Changing a nanobody against an ArsR family regulator

The starting design is a 122-residue nanobody modelled against a DNA-binding transcriptional regulator of the ArsR family from Micrococcaceae. All structures and binding effects described here are computed predictions, not laboratory measurements.

Target sequence: MPERERSELVITDAQAIRAMAHRLRLEVIDELFASQTPATATELAHRFGGTPSAMSYHLRALEKWGFVQRSSGTDGTDQRERRWQATAQSVRVGEGVAASALLGSTLIEIQFGQVLDRINAAMRQVNLVGEKGSPSMFISTTKLKLSESQRKLFAEDYQTLVDKYRQLGEDSDQQASYLHTVFVPDDPGEVSTEDSPS

Starting nanobody: QVQLQESGGGLVQAGGSLRLSCAASGNTGGINIMGWYRQAPGKERELVAGINSGGILQYADSVKGRFTISRDNAKNTVYLQMNSLKPEDTAVYYCAVGESSPMGNTNNYDYWGQGTQVTVSS

Predicted structure:
């Protein structure tokens, strides 16, 4: 069998950002790209809410933009729903997206709402299981004093680290963990002179 | 009824750069996806990069960070800027266009170019 090349989607247009800025669409993207496992609209609706009809609508919208595709059906029986899968192994927002379009969208608000929801669900699950020796979550805040060139190196190292573990787990049936990372300057006007051309 | 004209291939030293171009002409109004595929001797044709009309790009992991795809809709032309070239990038590069939306499936491309050779010497 031919081995497919691994690939990454890069979003460079504000309209595509607005198209994904919907709670259910983000949940579906996160799930399908993380799992790399095809799913039906019914399965996704059961997990993330909404009706199968509403989920199919969101999946078709995501298909139009190129985020998801129909899996090659094995038999296409009348009793089987279409299975949907990610079009690539990973997805990111490209460096060319205007900051005002990203900041002016509801995408950031929806994403942090989802992060809070996942934290609350994890806390409830730890309390219910109540079992020792099962660390499932950590939160940390760290201040880094980096020059502009060191920030670029850090971003590259961070992405390399994440890519390594994504690839190691791609065919695993282990329970997934979500990694949410925010790296922002403390004072946007402060710049290290190390990278200054003068 | 779409014709594709590729240009920009050739021989280059490792670490060098090339820029491929592919102009589409004819009945181009339905084109959504445009892409570059490559085929090395003894290997199957594989995606290098794709771009759709909605501004979503797709890059093979082997070229991400080194290659950049872009398009000029007014000219119906797709470009592939290839930087930091390696001998492993040696292949025939094919331009392709299609009306469908997923870019990583060769069956979604309705028209293919003749190919342009890229050779990267060590």
């Amino acid at each position: 069998m031919p081995e497919r090349e691994r690939s990454e989607l890069v979003i460079t247009d504000a309209q595509a950002i607005r198209a994904m800025a919907h709670r259910l669409r983000l949940e579906v993207i996160d799930e399908l790209f993380a799992s790399q496992t095809p799913a039906t609209a019914t399965e996704l609706a059961h997990r993330f809410g909404g009706t199968p009809s509403a989920m199919s609508y969101h999946l078709r919208a995501l298909e139009k933009w190129g985020f998801v595709q129909r899996s090659s059906g094995t038999d296409g029986t009348d009793q089987r729903e279409r299975r949907w899968q990610a079009t690539a192994q990973s997805v990111r927002v490209g460096e060319g997206v205007a900051a005002s379009a990203l900041l002016g969208s509801t995408l950031i608000e929806i994403q942090f709402g989802q992060v809070l929801d996942r934290i609350n669900a994890a806390m409830r699950q730890v309390n219910l299981v109540g079992e020792k020796g099962s660390p499932s979550m950590f939160i940390s805040t760290t201040k880094l004093k980096l020059s502009e060139s060191q920030r670029k190196l850090f971003a590259e190292d961070y992405q390399t680290l994440v890519d390594k573990y994504r690839q190691l787990g791609e065919d695993s049936d282990q329970q997934a963990s979500y990694l949410h990372t925010v790296f922002v300057p403390d004072d946007p006007g402060e710049v290290s002179t190390e990278d200054s051309p003068s | 009824q779409v014709q594709l004209q590729e240009s920009g291939g050739g021989l280059v030293q490792a670490g060098g750069s090339l820029r491929l171009s592919c102009a589409a002409s004819g009945n181009t109004g339905g084109i959504n996806i445009m892409g570059w595929y490559r085929q090395a001797p003894g290997k199957e044709r594989e995606l290098v990069a794709g771009i759709n009309s909605g501004g979503i790009l797709q890059y093979a992991d082997s070229v991400k960070g080194r290659f950049t795809i872009s398009r000029d809709n007014a000219k119906n032309t797709v470009y592939l800027q290839m930087n930091s070239l390696k001998p492993e990038d040696t292949a025939v590069y094919y331009c392709a266009v299609g009306e469908s939306s997923p870019m990583g499936n060769t069956n979604n491309y309705d028209y293919w170019g003749q190919g342009t050779q890229v050779t990267v010497s060590s």

Residues are numbered sequentially along each chain, not by an antibody scheme. The nanobody's CDR2 lies along a target strand, where binder G55, L57 and Y59 form backbone hydrogen bonds with target T12, V10 and E8. Binder I56 rests against target L9, A16, W65 and F67, while CDR3 reaches target E63 and Q69. Each candidate is built from and compared with the baseline, the best design so far.

What happens when CDR2 takes L57A, Q58M and Y59V together? Predicted binding is much weaker. In the baseline, L57 and Y59 lie against target T12 and V10, and Q58 hydrogen-bonds to target S7 and T87. The candidate has no reliable pose. Shrinking two side chains and removing an amide could all contribute, but their effects cannot be separated.

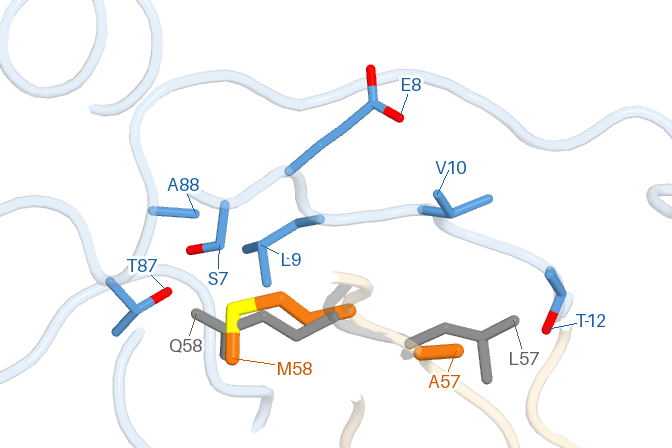
Q58M and L57A overlaid on the earlier pose near target S7, L9, V10 and T12, with old side chains gray, new ones orange and target residues blue. These views use one predicted model apiece and draw its polar contacts as dashes; the discussion ignores those that don't recur across predictions.

How does I56V fare in CDR2? Predicted affinity falls. Valine is hydrophobic but one carbon smaller, so it may fill less of the space among target L9, A16, W65 and F67. Its placement is too uncertain to confirm this.

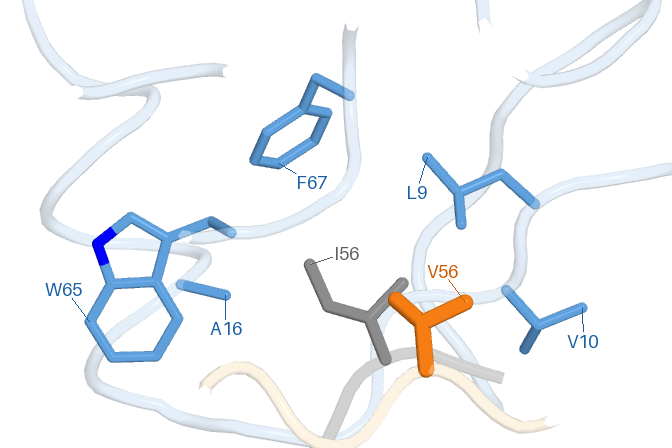
I56V beside target L9, A16, W65 and F67.

What does G55R do next door? It brings a large predicted loss, with no dependable pose. Glycine's backbone hydrogen-bonds to target T12, and a long side chain may crowd that close approach or disfavor the local backbone shape.

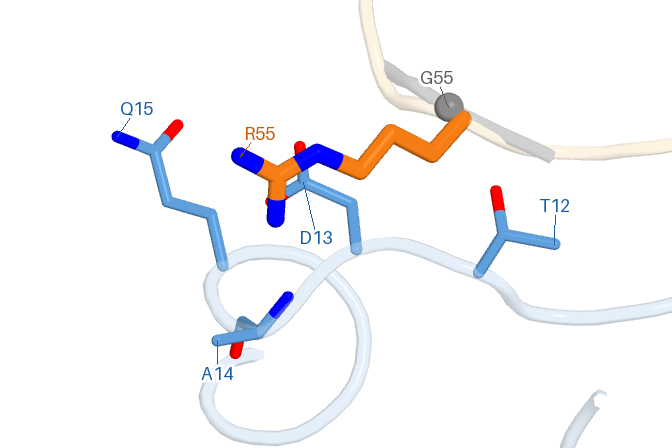
G55R overlaid on the earlier pose near target T12, D13 and Q15.

What about I56N? This candidate is expected to be a much weaker binder. Its contacts are unresolved, but asparagine's polar amide is probably a poor substitute for isoleucine against the target's nonpolar L9, A16 and F67.

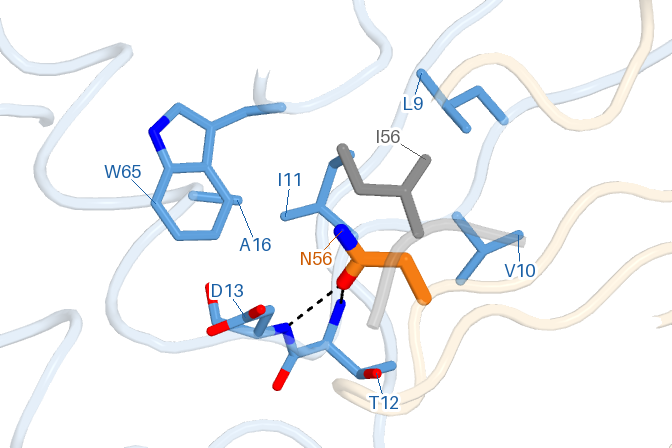
I56N near target L9, I11, A16 and W65.

And I56S at the same position? Predicted binding is greatly reduced, again without a trustworthy pose. Serine is both small and polar, so it would likely leave isoleucine's hydrophobic patch mostly uncovered.

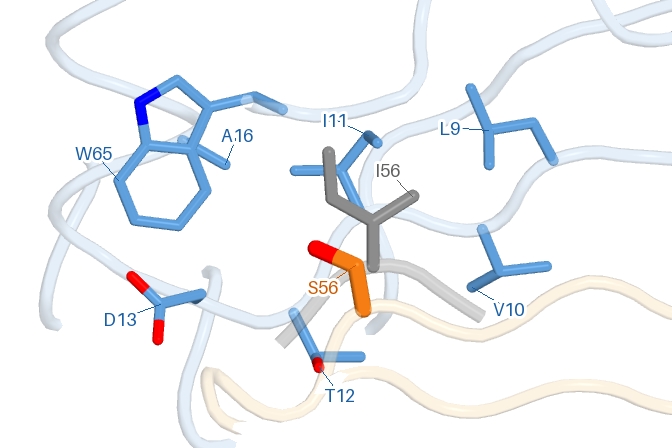
I56S near target L9, I11, A16 and W65.

What comes of G104N in CDR3? Predicted affinity rises sharply. Glycine has no steady contact, whereas asparagine hydrogen-bonds to the backbone of target T87, plausibly anchoring the loop. Binder P102 also gains contact with T87, and binder I56 trades target W65 for I11. This candidate becomes the baseline.

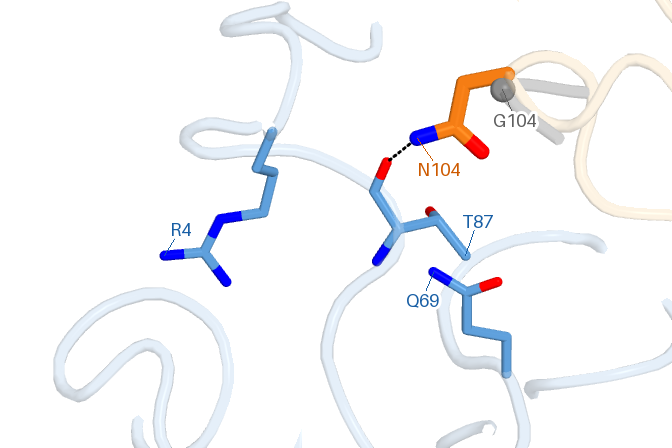
G104N with target R4, Q69 and T87.

How does Q58S compare in CDR2? Predicted binding is weaker. Glutamine lies against target S7 and L9 and hydrogen-bonds to S7 and the T87 backbone. Serine, apparently too short for this, only grazes target S7, E8 and L9. A backbone hydrogen bond from the binder's framework residue L47 to target E5 also disappears.

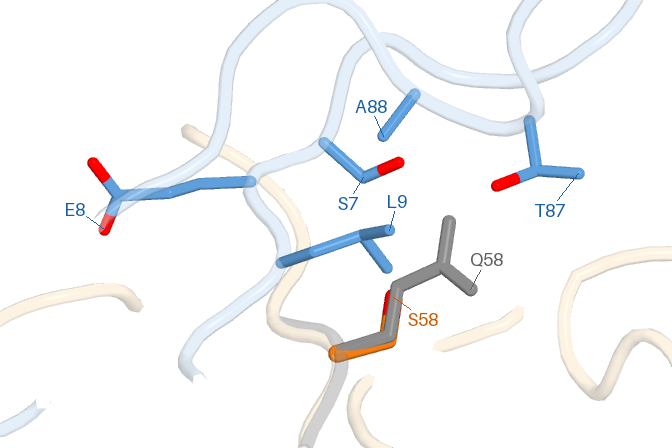
Q58S with target S7, E8, L9 and T87.

What follows from pairing L57I in CDR2 with N104Y in CDR3? The result is a large predicted loss and no reliable pose. Tyrosine replaces the amide that bonds to target T87, while isoleucine branches closer to the backbone than leucine and may sit differently beside target V10 and T12. Either change could be responsible.

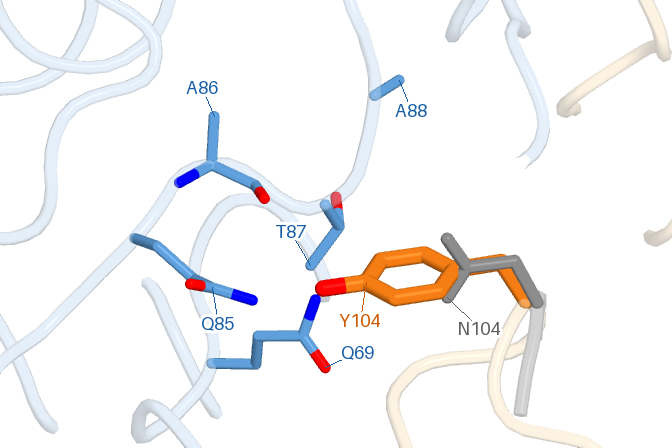
N104Y overlaid on the earlier pose near target Q69, T87 and A88.

What if CDR2 carries I56F and L57R? Predicted affinity falls steeply, and the model cannot place the nanobody with confidence. Phenylalanine may be too bulky for isoleucine's place among target L9, I11, A16 and F67, and arginine brings charge where leucine meets target T12. Neither effect is isolated.

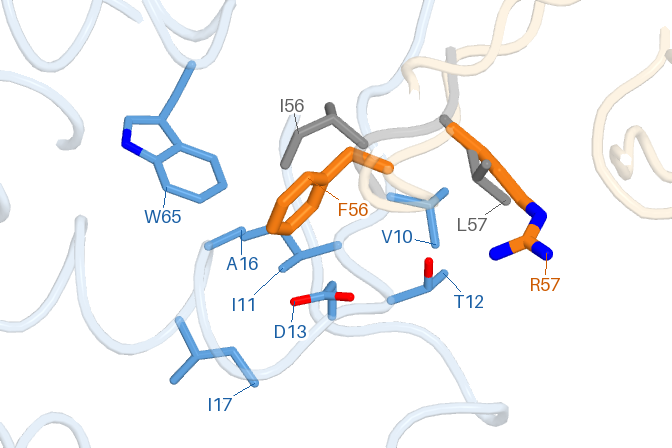
I56F and L57R overlaid on the earlier pose near target V10, I11, T12 and A16.

How do S100N and S101G affect CDR3? Predicted binding is improved. Position 100 goes from no steady contact to brushing target K64, while 101 stays only lightly in touch with target E63, K64 and G66. Binder P102 gains contact with target E63, and binder I56 returns from target I11 to W65. Glycine may let the loop settle differently, though these modest shifts explain little. Both changes enter the baseline.

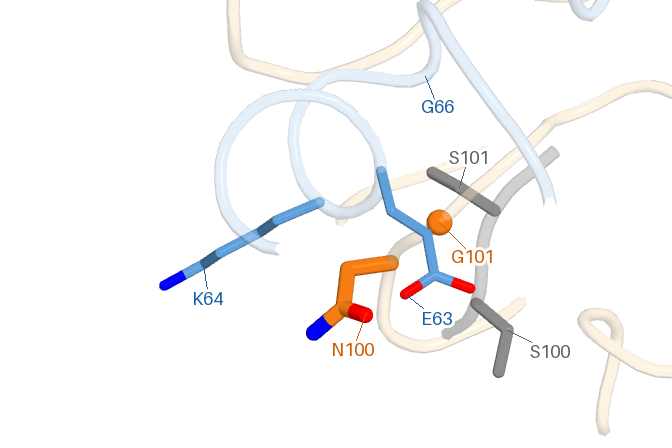
S101G and S100N near target E63, K64 and G66.

What is the effect of P102V in the same loop? Predicted binding is essentially unchanged. Valine keeps proline's contacts with target Q69 and T87 and exchanges E63 for G66, while binder I56 swaps target W65 for I11. Either compact, nonpolar residue seems to fit. The baseline keeps proline.

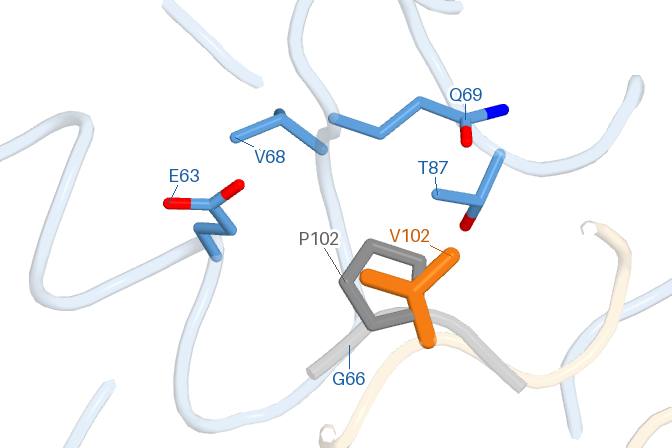
P102V with target E63, G66, Q69 and T87.

What about G55Q and Y59N in CDR2 with P102E in CDR3? The candidate is expected to be a far weaker binder and has no dependable pose. It adds bulk beside target T12, removes the ring lying on target V10 and puts an acid near target E63. Any of these might hurt.

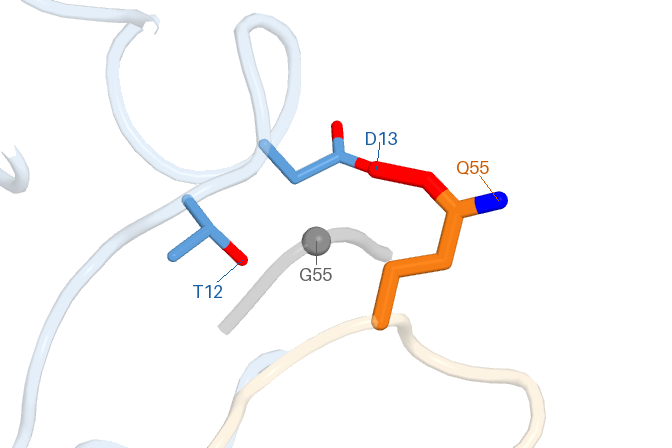
G55Q beside target T12 and D13.

How does CDR2 respond to I56S, L57T and Q58Y? Predicted binding is much weaker, with the contacts unresolved. I56S already causes a large predicted loss alone, so little can be concluded about threonine beside target T12 or tyrosine replacing the amide that bonds to target S7 and T87.

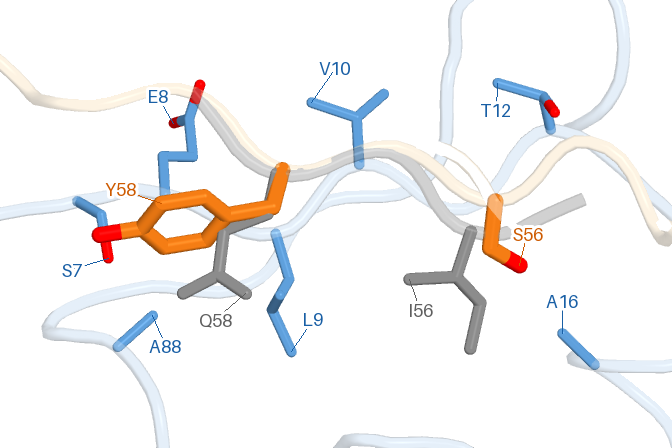
Q58Y and I56S overlaid on the earlier pose near target S7, L9, A16 and A88.

What happens with G55A and Y59G in CDR2? Predicted affinity drops markedly. The pose shifts: binder I56 and Q58 now make the backbone bonds to target V10 and E8, suggesting a strand that has slipped by one residue. Binder A55 touches target L9 and I11 and keeps one bond to T12, but G59 has no steady contact and I56 leaves target A16, W65 and F67. Either change could drive the slip.

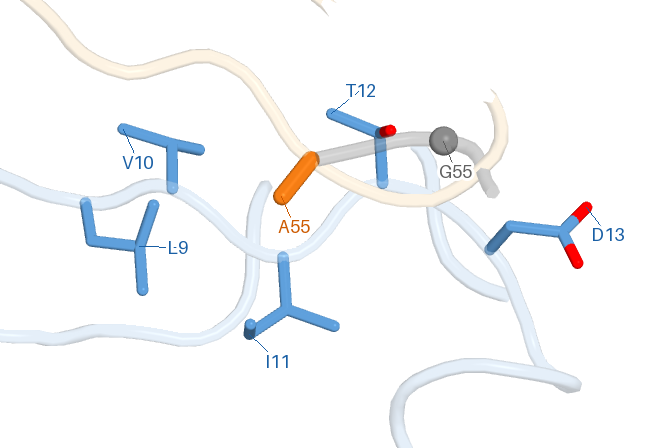
G55A with target L9, I11 and T12.

What do G30S in CDR1, I56L in CDR2 and N105S in CDR3 do together? They bring a predicted gain. Leucine keeps contact with target L9 and F67, exchanging A16 and W65 for I11 and G66. Position 30 has no steady contact before or after, and 105 loses its faint touch on target Q69. Meanwhile, binder N100 settles against target K64, G101 forms a backbone hydrogen bond with it, and N104 adds a bond to target Q69. Both loops may be better seated, but no single change can take the credit. All three join the baseline.

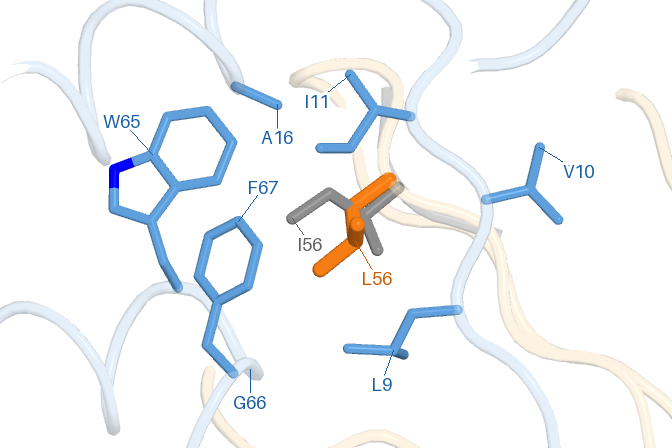
I56L among target L9, I11, G66 and F67.

How does P102H fare in CDR3? Predicted binding is reduced. Histidine hydrogen-bonds to target Q69 and still touches T87, but loses proline's contact with E63. Binder N100 and G101 lose their contacts with target K64, and N104 its bond to Q69. The larger ring probably disturbs the loop more than its new bond repays.

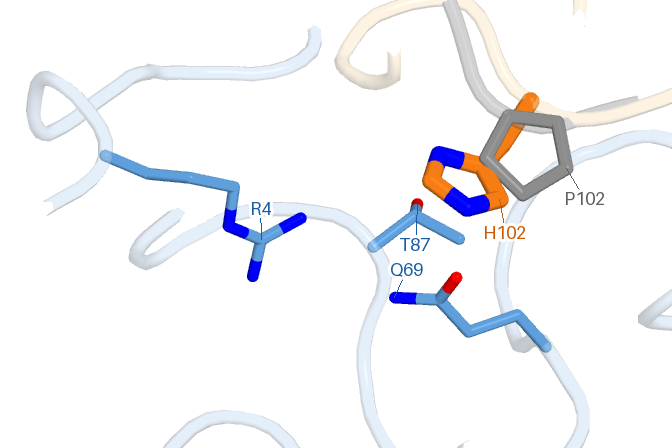
P102H near target R4, Q69 and T87, with the old binder overlaid on the new pose.

The best design overall carries G30S, I56L, S100N, S101G, G104N and N105S. It has a confidently modelled interface and is expected to be a much stronger binder than the start.

Final nanobody: QVQLQESGGGLVQAGGSLRLSCAASGNTGSINIMGWYRQAPGKERELVAGINSGGLLQYADSVKGRFTISRDNAKNTVYLQMNSLKPEDTAVYYCAVGENGPMNSTNNYDYWGQGTQVTVSS

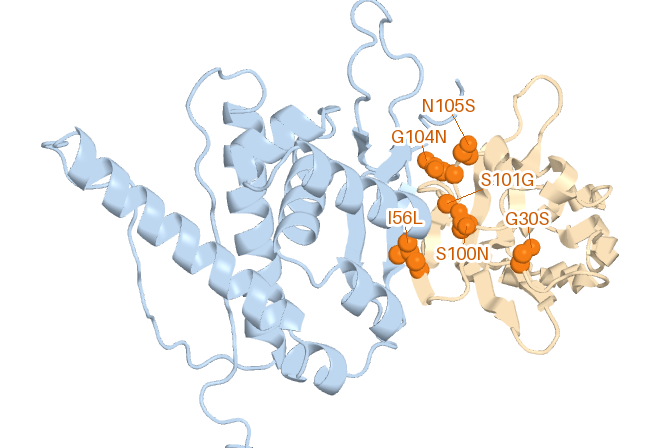
The whole final complex, with the target pale blue, the binder pale orange and side chains that differ from the start as orange spheres.

Against this target, the predictions favor a CDR2 paired backbone to backbone with target E8, V10 and T12. They favor glycine at binder 55, leucine or isoleucine at 56 against target L9 and F67, and glutamine at 58 to reach target S7 and T87. Binder L57 and Y59 look worth keeping, though they are only ever changed alongside other residues. Framework D61 and K64 add salt bridges to target R6 and E8, respectively, but are untested.

In CDR3, the predictions favor asparagine at 104 to bond with target T87 and Q69, a compact nonpolar residue at 102, and the N100 and G101 pair beside target K64. They disfavor smaller or polar residues at 56, arginine at 55, serine at 58 and histidine at 102, where one new hydrogen bond comes at the cost of several neighboring contacts.